Substitutions in a nanobody designed against Paenibacillus Immunity protein 53

Target, Immunity protein 53: MYSYEEFIEDLNLGHEVEFDLNDFHFLISYNEDGWYCVKQNEEVQLRYNSVEQLISKSKIEGKTIKELWNHIIVTSIF

Starting nanobody: QVQLVESGGGLVQAEGSLRLSCLVSGDSSINYDQGWYRQAPGKQREFVARIDGDGEIQYADSVRGRFTISKDNSKKTLYLQMGSLQPEDTAVYYCRLVSRGFYWGQGTQVTVSS

Modelled complex:
Amino acid sequence: MYSYEEFIEDLNLGHEVEFDLNDFHFLISYNEDGWYCVKQNEEVQLRYNSVEQLISKSKIEGKTIKELWNHIIVTSIF
Amino acid sequence: QVQLVESGGGLVQAEGSLRLSCLVSGDSSINYDQGWYRQAPGKQREFVARIDGDGEIQYADSVRGRFTISKDNSKKTLYLQMGSLQPEDTAVYYCRLVSRGFYWGQGTQVTVSS
Repeated sequence: MYSYEEFIEDLNLGHEVEFDLNDFHFLISYNEDGWYCVKQNEEVQLRYNSVEQLISKSKIEGKTIKELWNHIIVTSIF
Repeated sequence: QVQLVESGGGLVQAEGSLRLSCLVSGDSSINYDQGWYRQAPGKQREFVARIDGDGEIQYADSVRGRFTISKDNSKKTLYLQMGSLQPEDTAVYYCRLVSRGFYWGQGTQVTVSS
């Protein structure tokens, strides 16, 4: 079973992750401007300087990714 | 709605070359990131090359020096020039756009015979 700790480790290694939450699709990725979590069909809203900041501050409907972990289904890691 | 259509794949002998194209159609939003990824049978999809919003280019170590990513904004087309192809480069190649959301193309098969 893919764990939250494995997810954090993969991000820290520079992997990008796609996941589903309910009926919506999300991408976690990065570029020189920072890390971001973007919902399919919506603009990138905020960028973060580190994985730690992304995980603790990025919110989907008022909740962080850590708070939502039990409802997140990782679909792709690359 | 944004659509990505890859083309240029095919069968090529080892040491050969191919040029992949990815045509972006639909919404004219400013592009954030554009890139190429690939997936060999039974393997995880992997990063190949990316141009970010500032124009900086990144390559996977396995293709550095052999592949060249470029884009033509007037044609809304992303390219991947692949040289010195080897059998291990055999995969379905996908383009990805991050702009208003994120989008994948359908993929184009590249097969490199020994």

The site covered a set of target strands, including E18, H25, L27, N31, Y36 and V38, and loops carrying E16, E32, D33, Q40 to V44 and F78. The nanobody met it with all three CDRs and some framework residues. Numbering is sequential along each chain and follows no antibody scheme. All structures and binding effects here, however plausible, were predicted and not measured. Each design was built on the best one so far, called the parent sequence.

Carrying D33T+S99T, the modelled complex appeared far less stable than with the parent sequence, and no reliable pose emerged. Binder D33 in CDR1 had hydrogen-bonded to target N31 and Y36, while S99 in CDR3 only grazed the target's E42 to V44. Losing the aspartate's bonds seemed the likelier cause, though neither substitution was tested alone.

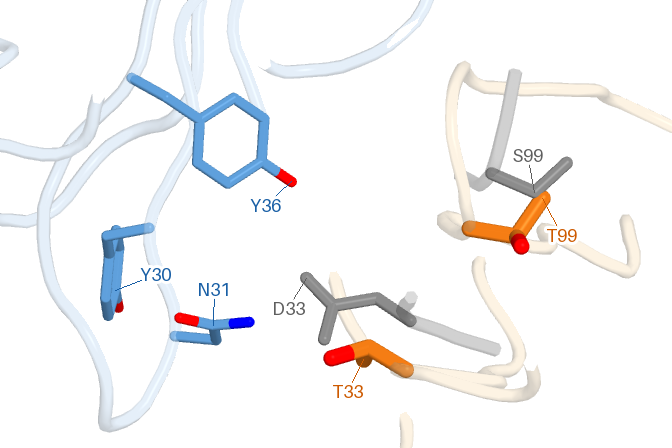
D33T+S99T near target Y30, N31 and Y36, with old side chains in gray, new ones in orange and target residues in blue. Only one of the repeated predictions is pictured each time, with dashes for its possible hydrogen bonds; the text counts only contacts that most of the models share.

With D54P+F102Y, the binder was predicted to perform like the parent sequence. Proline removed a CDR2 negative charge near target D33 but made no lasting contact. In CDR3, F102 had packed against target E18, H25, F26, L27 and Q40. Tyrosine kept most of this, traded E18 for K39 and hydrogen-bonded to the F26 backbone, but the bond to Q40 went, as did binder Y103's bond to target N41. Gains and losses may have cancelled.

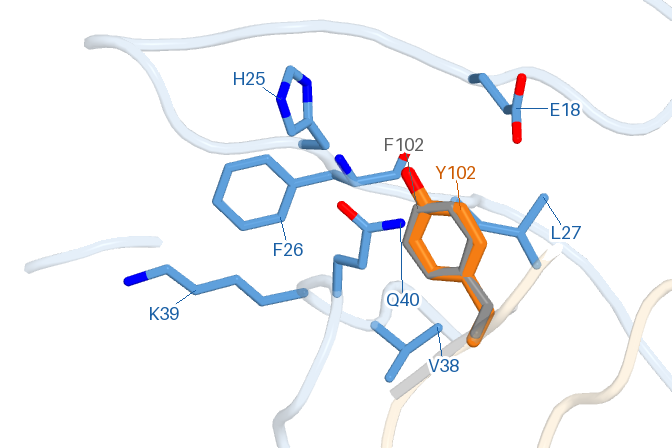
F102Y among target E18, H25, F26, L27, K39 and Q40.

Put simply, F102I made the binder stick much less tightly in the prediction. It could no longer be placed with confidence. Isoleucine is hydrophobic too, but smaller and branched, so the patch around target H25 and L27 probably needed a broad, flat ring.

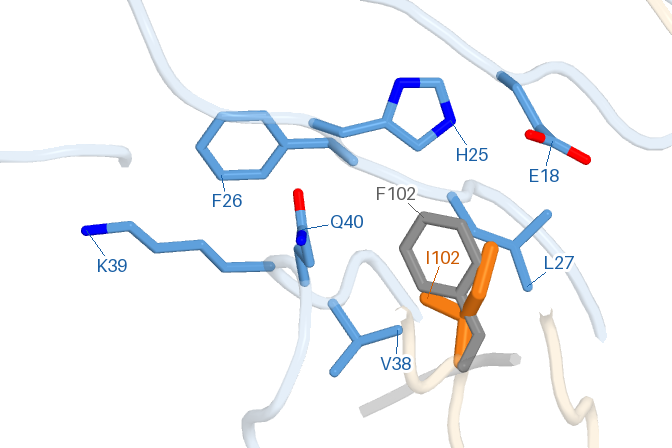
F102I beside target H25, F26, L27 and Q40.

Next came R100W+F102W, which raised the predicted affinity relative to the parent sequence. In CDR3, R100 had rested against target E42 and E43. W100 kept those contacts and added packing and a backbone-to-backbone hydrogen bond with N41. W102 retained the phenylalanine's contacts, reached target V38 and hydrogen-bonded to E18, as an indole NH can and a phenyl ring cannot. Either substitution could have contributed, and both were carried forward.

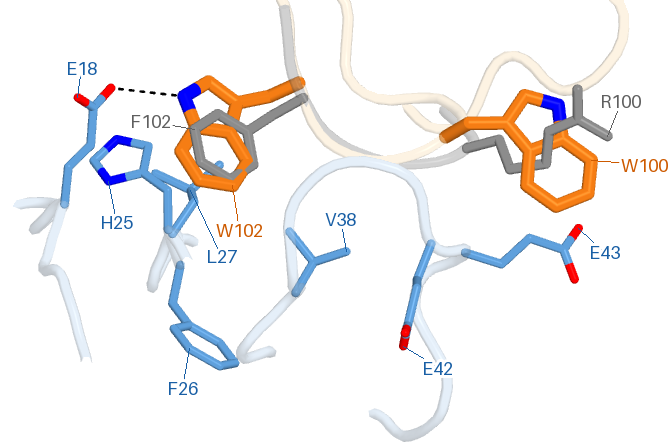
R100W+F102W with target E18, H25, L27, V38, E42 and E43.

With Y32F+R96H, the computed complex looked much less stable than the parent's, and its pose was uncertain. Binder Y32 in CDR1 had packed against target V44 and R47, and R96 in CDR3 had formed a salt bridge with E16 and a hydrogen bond with S29. Histidine is shorter and mostly uncharged, so it probably could not keep the bridge, though the missing tyrosine hydroxyl may also have mattered.

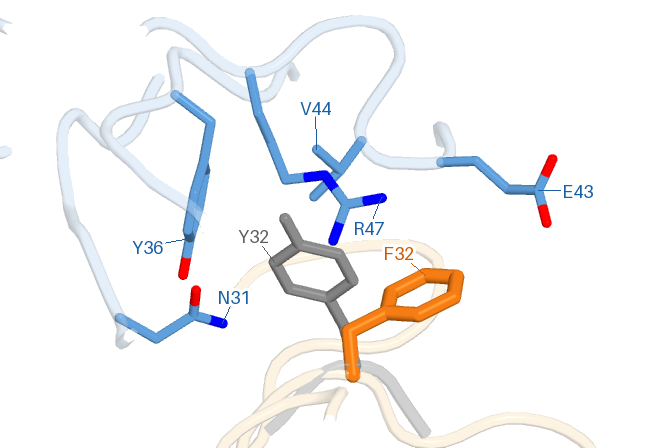
Y32F laid onto the earlier design's pose, near target Y36, V44 and R47.

The I30R+D54Y design was computed to perform on a par with the parent sequence. In CDR1, arginine turned a packing contact with target E43 into a salt bridge, while Y54 shed the charge near target D33 and hardly met that residue. Both looked sensible electrostatically, so the contacts did not explain the lack of gain.

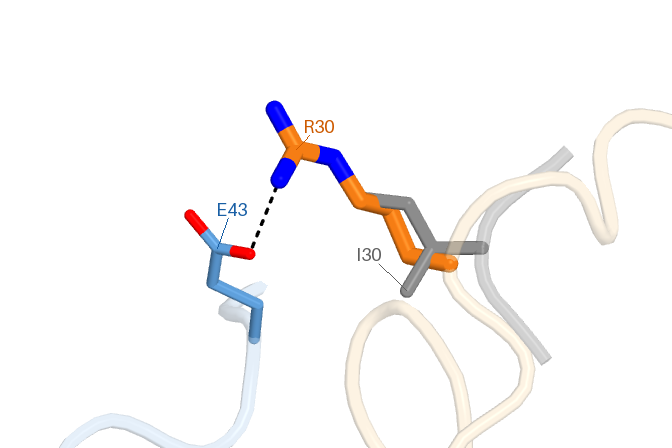
I30R next to target E43.

D54T left the binder predicted to stick just as before. Threonine removed the same like-charge pairing and only brushed target D33. With proline and tyrosine also tolerated, binder position 54 seemed to matter little.

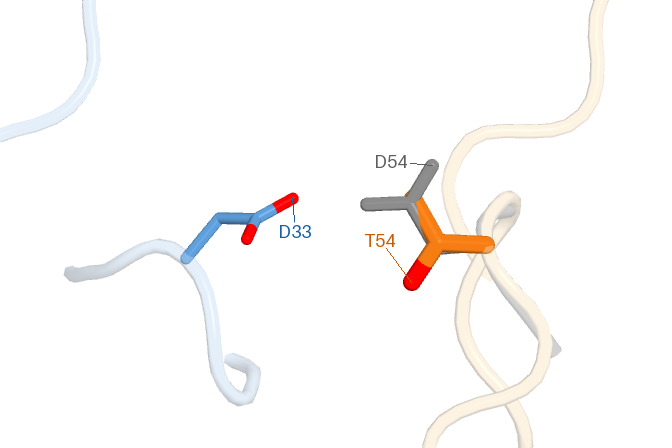
D54T next to target D33.

For R50V+W100S, the expected affinity fell far below that of the parent sequence, with no dependable binding geometry. R50 in CDR2 had salt-bridged to target E16 and packed against N31, and W100 had lain along the target's N41 to E43. Both replacements were much smaller and valine has no charge, so two contact areas were probably weakened at once.

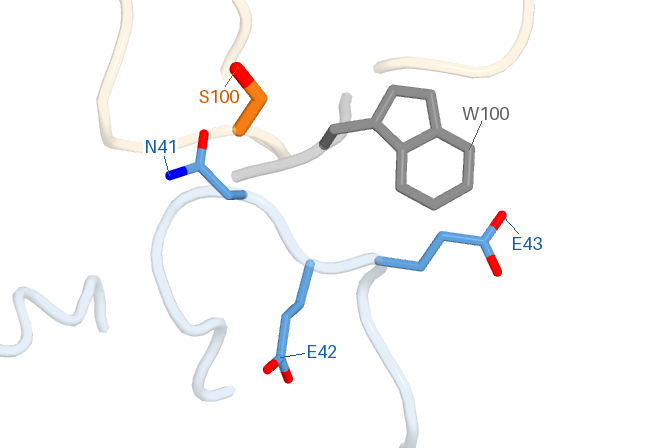
W100S laid onto the earlier design's pose, beside target N41, E42 and E43.

Carrying G101R, the complex was predicted to be far less stable than the parent's, and the binder found no convincing position. G101 in CDR3 had made a backbone-to-backbone hydrogen bond with target E42. That close approach may have depended on glycine's small size or flexibility, even with acidic residues nearby to attract an arginine.

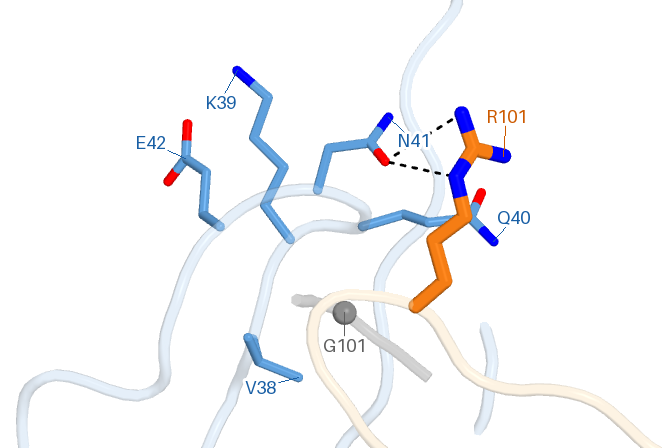
G101R beside target Q40, N41 and E42.

With D52S, the binder outperformed the parent sequence in the prediction. D52 in CDR2 had packed against target N31 while sitting near the like charge of target D33. Serine kept the packing without the charge, so relief of repulsion was the likely benefit. The substitution was kept.

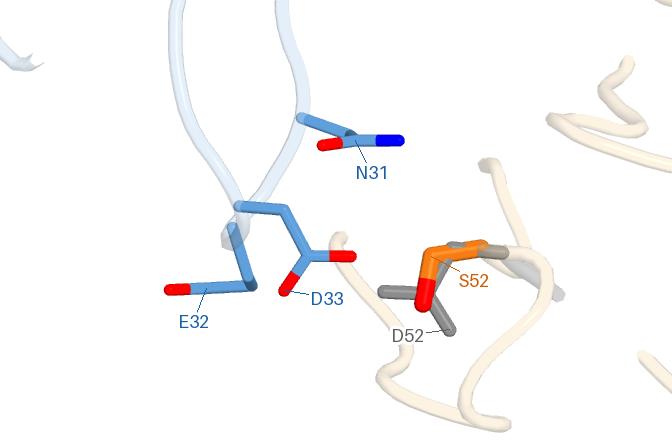
D52S near target N31, E32 and D33.

In short, W102M made the modelled binder stick far less tightly. No trustworthy pose remained. Flexible methionine offered neither the flat face that had covered target H25, L27 and V38 nor a donor for E18. As with isoleucine, hydrophobicity alone was apparently insufficient.

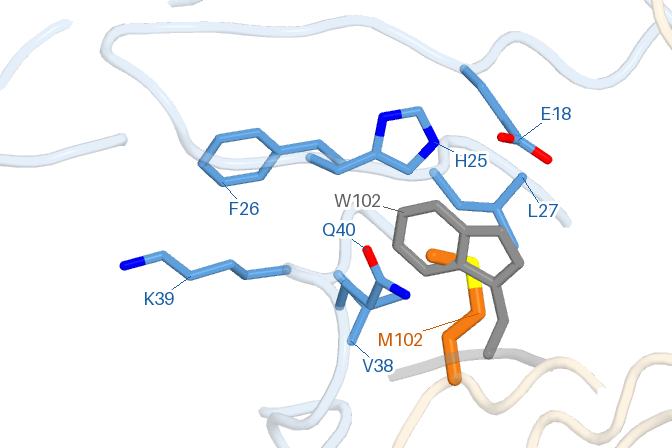
W102M among target E18, H25, L27 and V38.

Then came Q58H+G101R, with a predicted affinity far below the parent's. Q58 in CDR2 had packed against target N31 and E32, whereas histidine just skimmed Y30. R101 rested against target N41 but lost the backbone bond to E42, and neighbouring W100 lost packing on both. Since G101R had been so damaging alone, it could account for the drop.

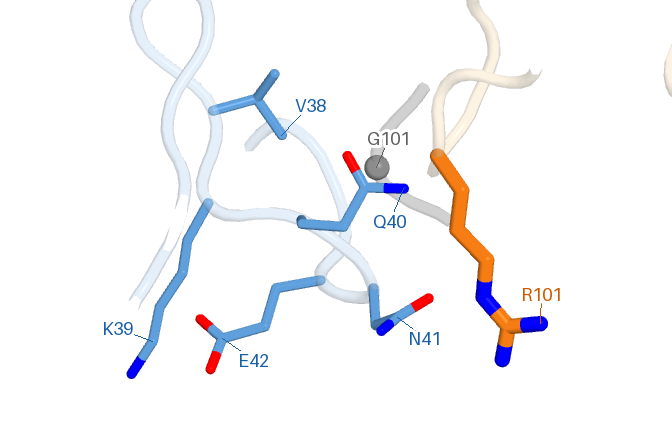
G101R with target K39, Q40, N41 and E42.

Carrying S52F, the modelled complex appeared about as stable as with the parent sequence. The ring packed against target Y30 as well as N31, and nearby CDR2 contacts rearranged without net benefit. Position 52 apparently had room for bulk, which fitted the idea that losing the charge was what had counted.

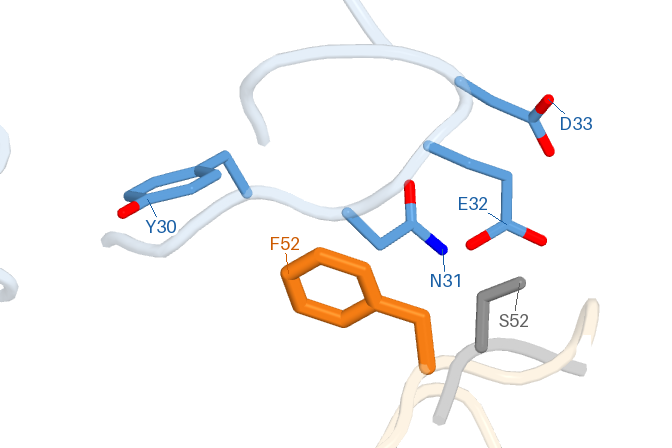
S52F near target Y30, N31 and E32.

With W102Y, the binder was predicted to underperform the parent sequence by a wide margin. Tyrosine again reached target K39 and the F26 backbone, but gave up V38 and the hydrogen bonds to E18 and Q40. Binder W100 also lost its backbone bond to target N41 and its packing on E42. Tyrosine had seemed a fair match for phenylalanine, but it fell well short of tryptophan, suggesting that W102 also steadied the surrounding loop.

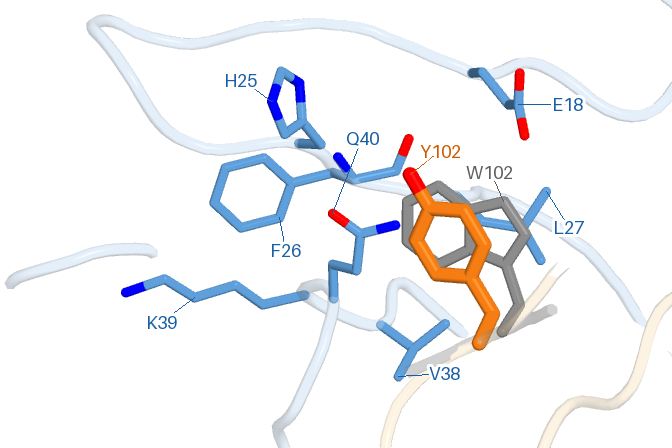
W102Y among target E18, F26, V38, K39 and Q40.

E56N+Q58I made the binder stick more tightly in the model. In CDR2, E56 had lain against target E32, acid against acid. Neutral asparagine kept the packing and added a hydrogen bond to it. I58 exchanged glutamine's contacts with target N31 and E32 for packing on Y30, a suitable partner for a nonpolar side chain. Their shares could not be separated, and both entered the parent sequence.

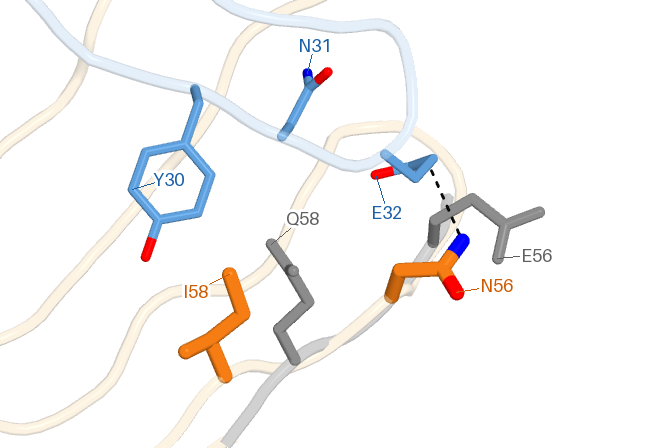
E56N+Q58I with target Y30, N31 and E32.

W100Y neither raised nor lowered the predicted affinity appreciably. Tyrosine still packed against target N41 and E43, though it lost the E42 contact and the hydrogen bond to the N41 backbone. Position 100 thus seemed less particular about its ring than position 102.

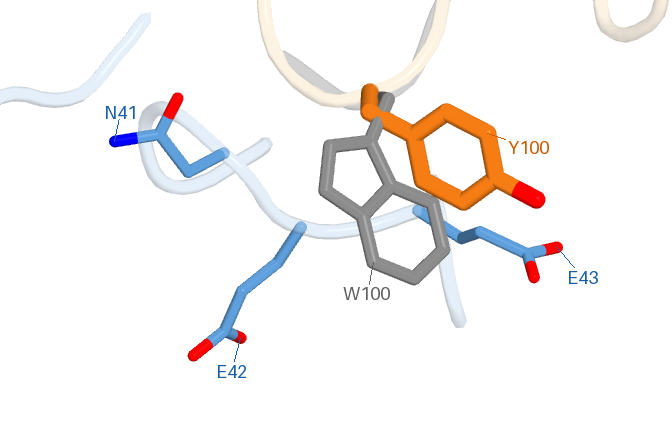
W100Y beside target N41, E42 and E43.

With D33N+V98G, the predicted complex appeared far less stable than the parent's and had no well-defined pose. Binder D33 had bonded to target N31 and Y36, and V98 in CDR3 had packed on that same tyrosine. Asparagine swaps an acceptor oxygen for a donor group and glycine removes the side chain, so either could have undermined the hold on Y36.

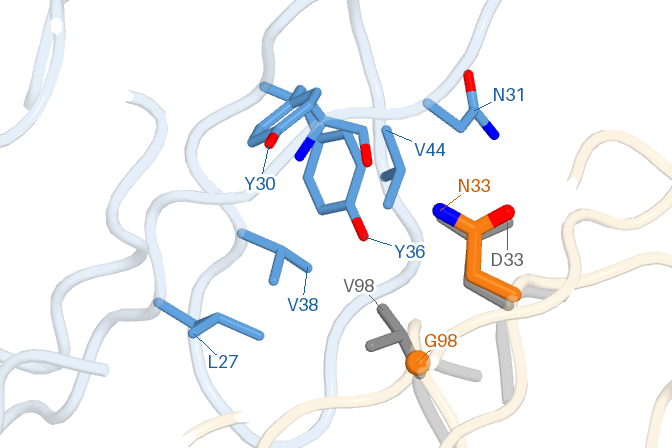
D33N+V98G laid onto the earlier design's pose, near target N31, Y36 and V38.

The R50Y+V98E binder was computed to perform far worse than the parent sequence, and its placement was unreliable. Tyrosine could not reproduce R50's salt bridge with target E16, and the arginine's bond to the Y30 backbone was also at stake. Glutamate put a charge where valine had packed against target Y36. Either could have been responsible.

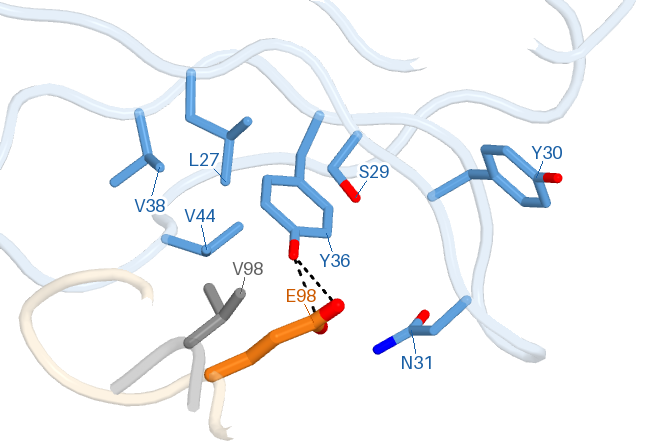
V98E near target L27, Y36 and V38.

The best design overall carried D52S+E56N+Q58I+R100W+F102W. It was predicted to bind far better than the starting nanobody, with a confidently modelled interface.

Its sequence: QVQLVESGGGLVQAEGSLRLSCLVSGDSSINYDQGWYRQAPGKQREFVARISGDGNIIYADSVRGRFTISKDNSKKTLYLQMGSLQPEDTAVYYCRLVSWGWYWGQGTQVTVSS

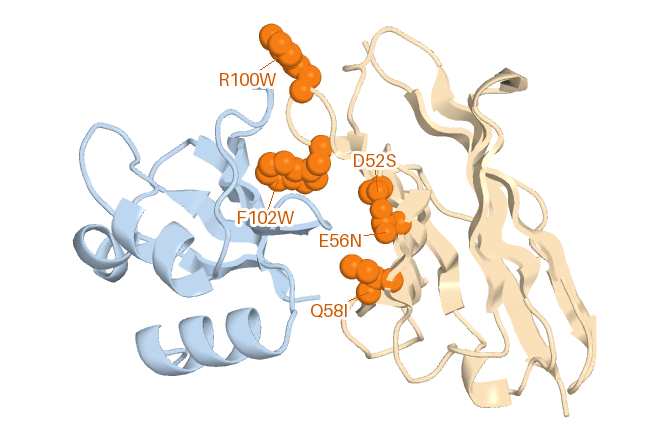
The whole final complex, with the target in pale blue, the binder in pale orange and side chains that differ from the start as orange spheres.

The predictions favored a CDR3 with tryptophan at 102, covering the target's H25, L27 and V38 and bonding to E18, glycine at 101 against target E42, and a large residue such as tryptophan or tyrosine at 100. In CDR2 they favored uncharged residues at 52 and 56, facing the target's acidic E32 and D33, with isoleucine at 58 against Y30. Position 54 was permissive.

They also favored keeping binder R50 and R96 paired with target E16, and binder D33 and V98 against target Y36, although these were only ever changed alongside another substitution. Framework Y37, R45, F47 and W104 packed around target F78 and went untested. The clearest things to avoid, by these predictions, were a non-aromatic side chain at 102, arginine at 101 and an acid at 52.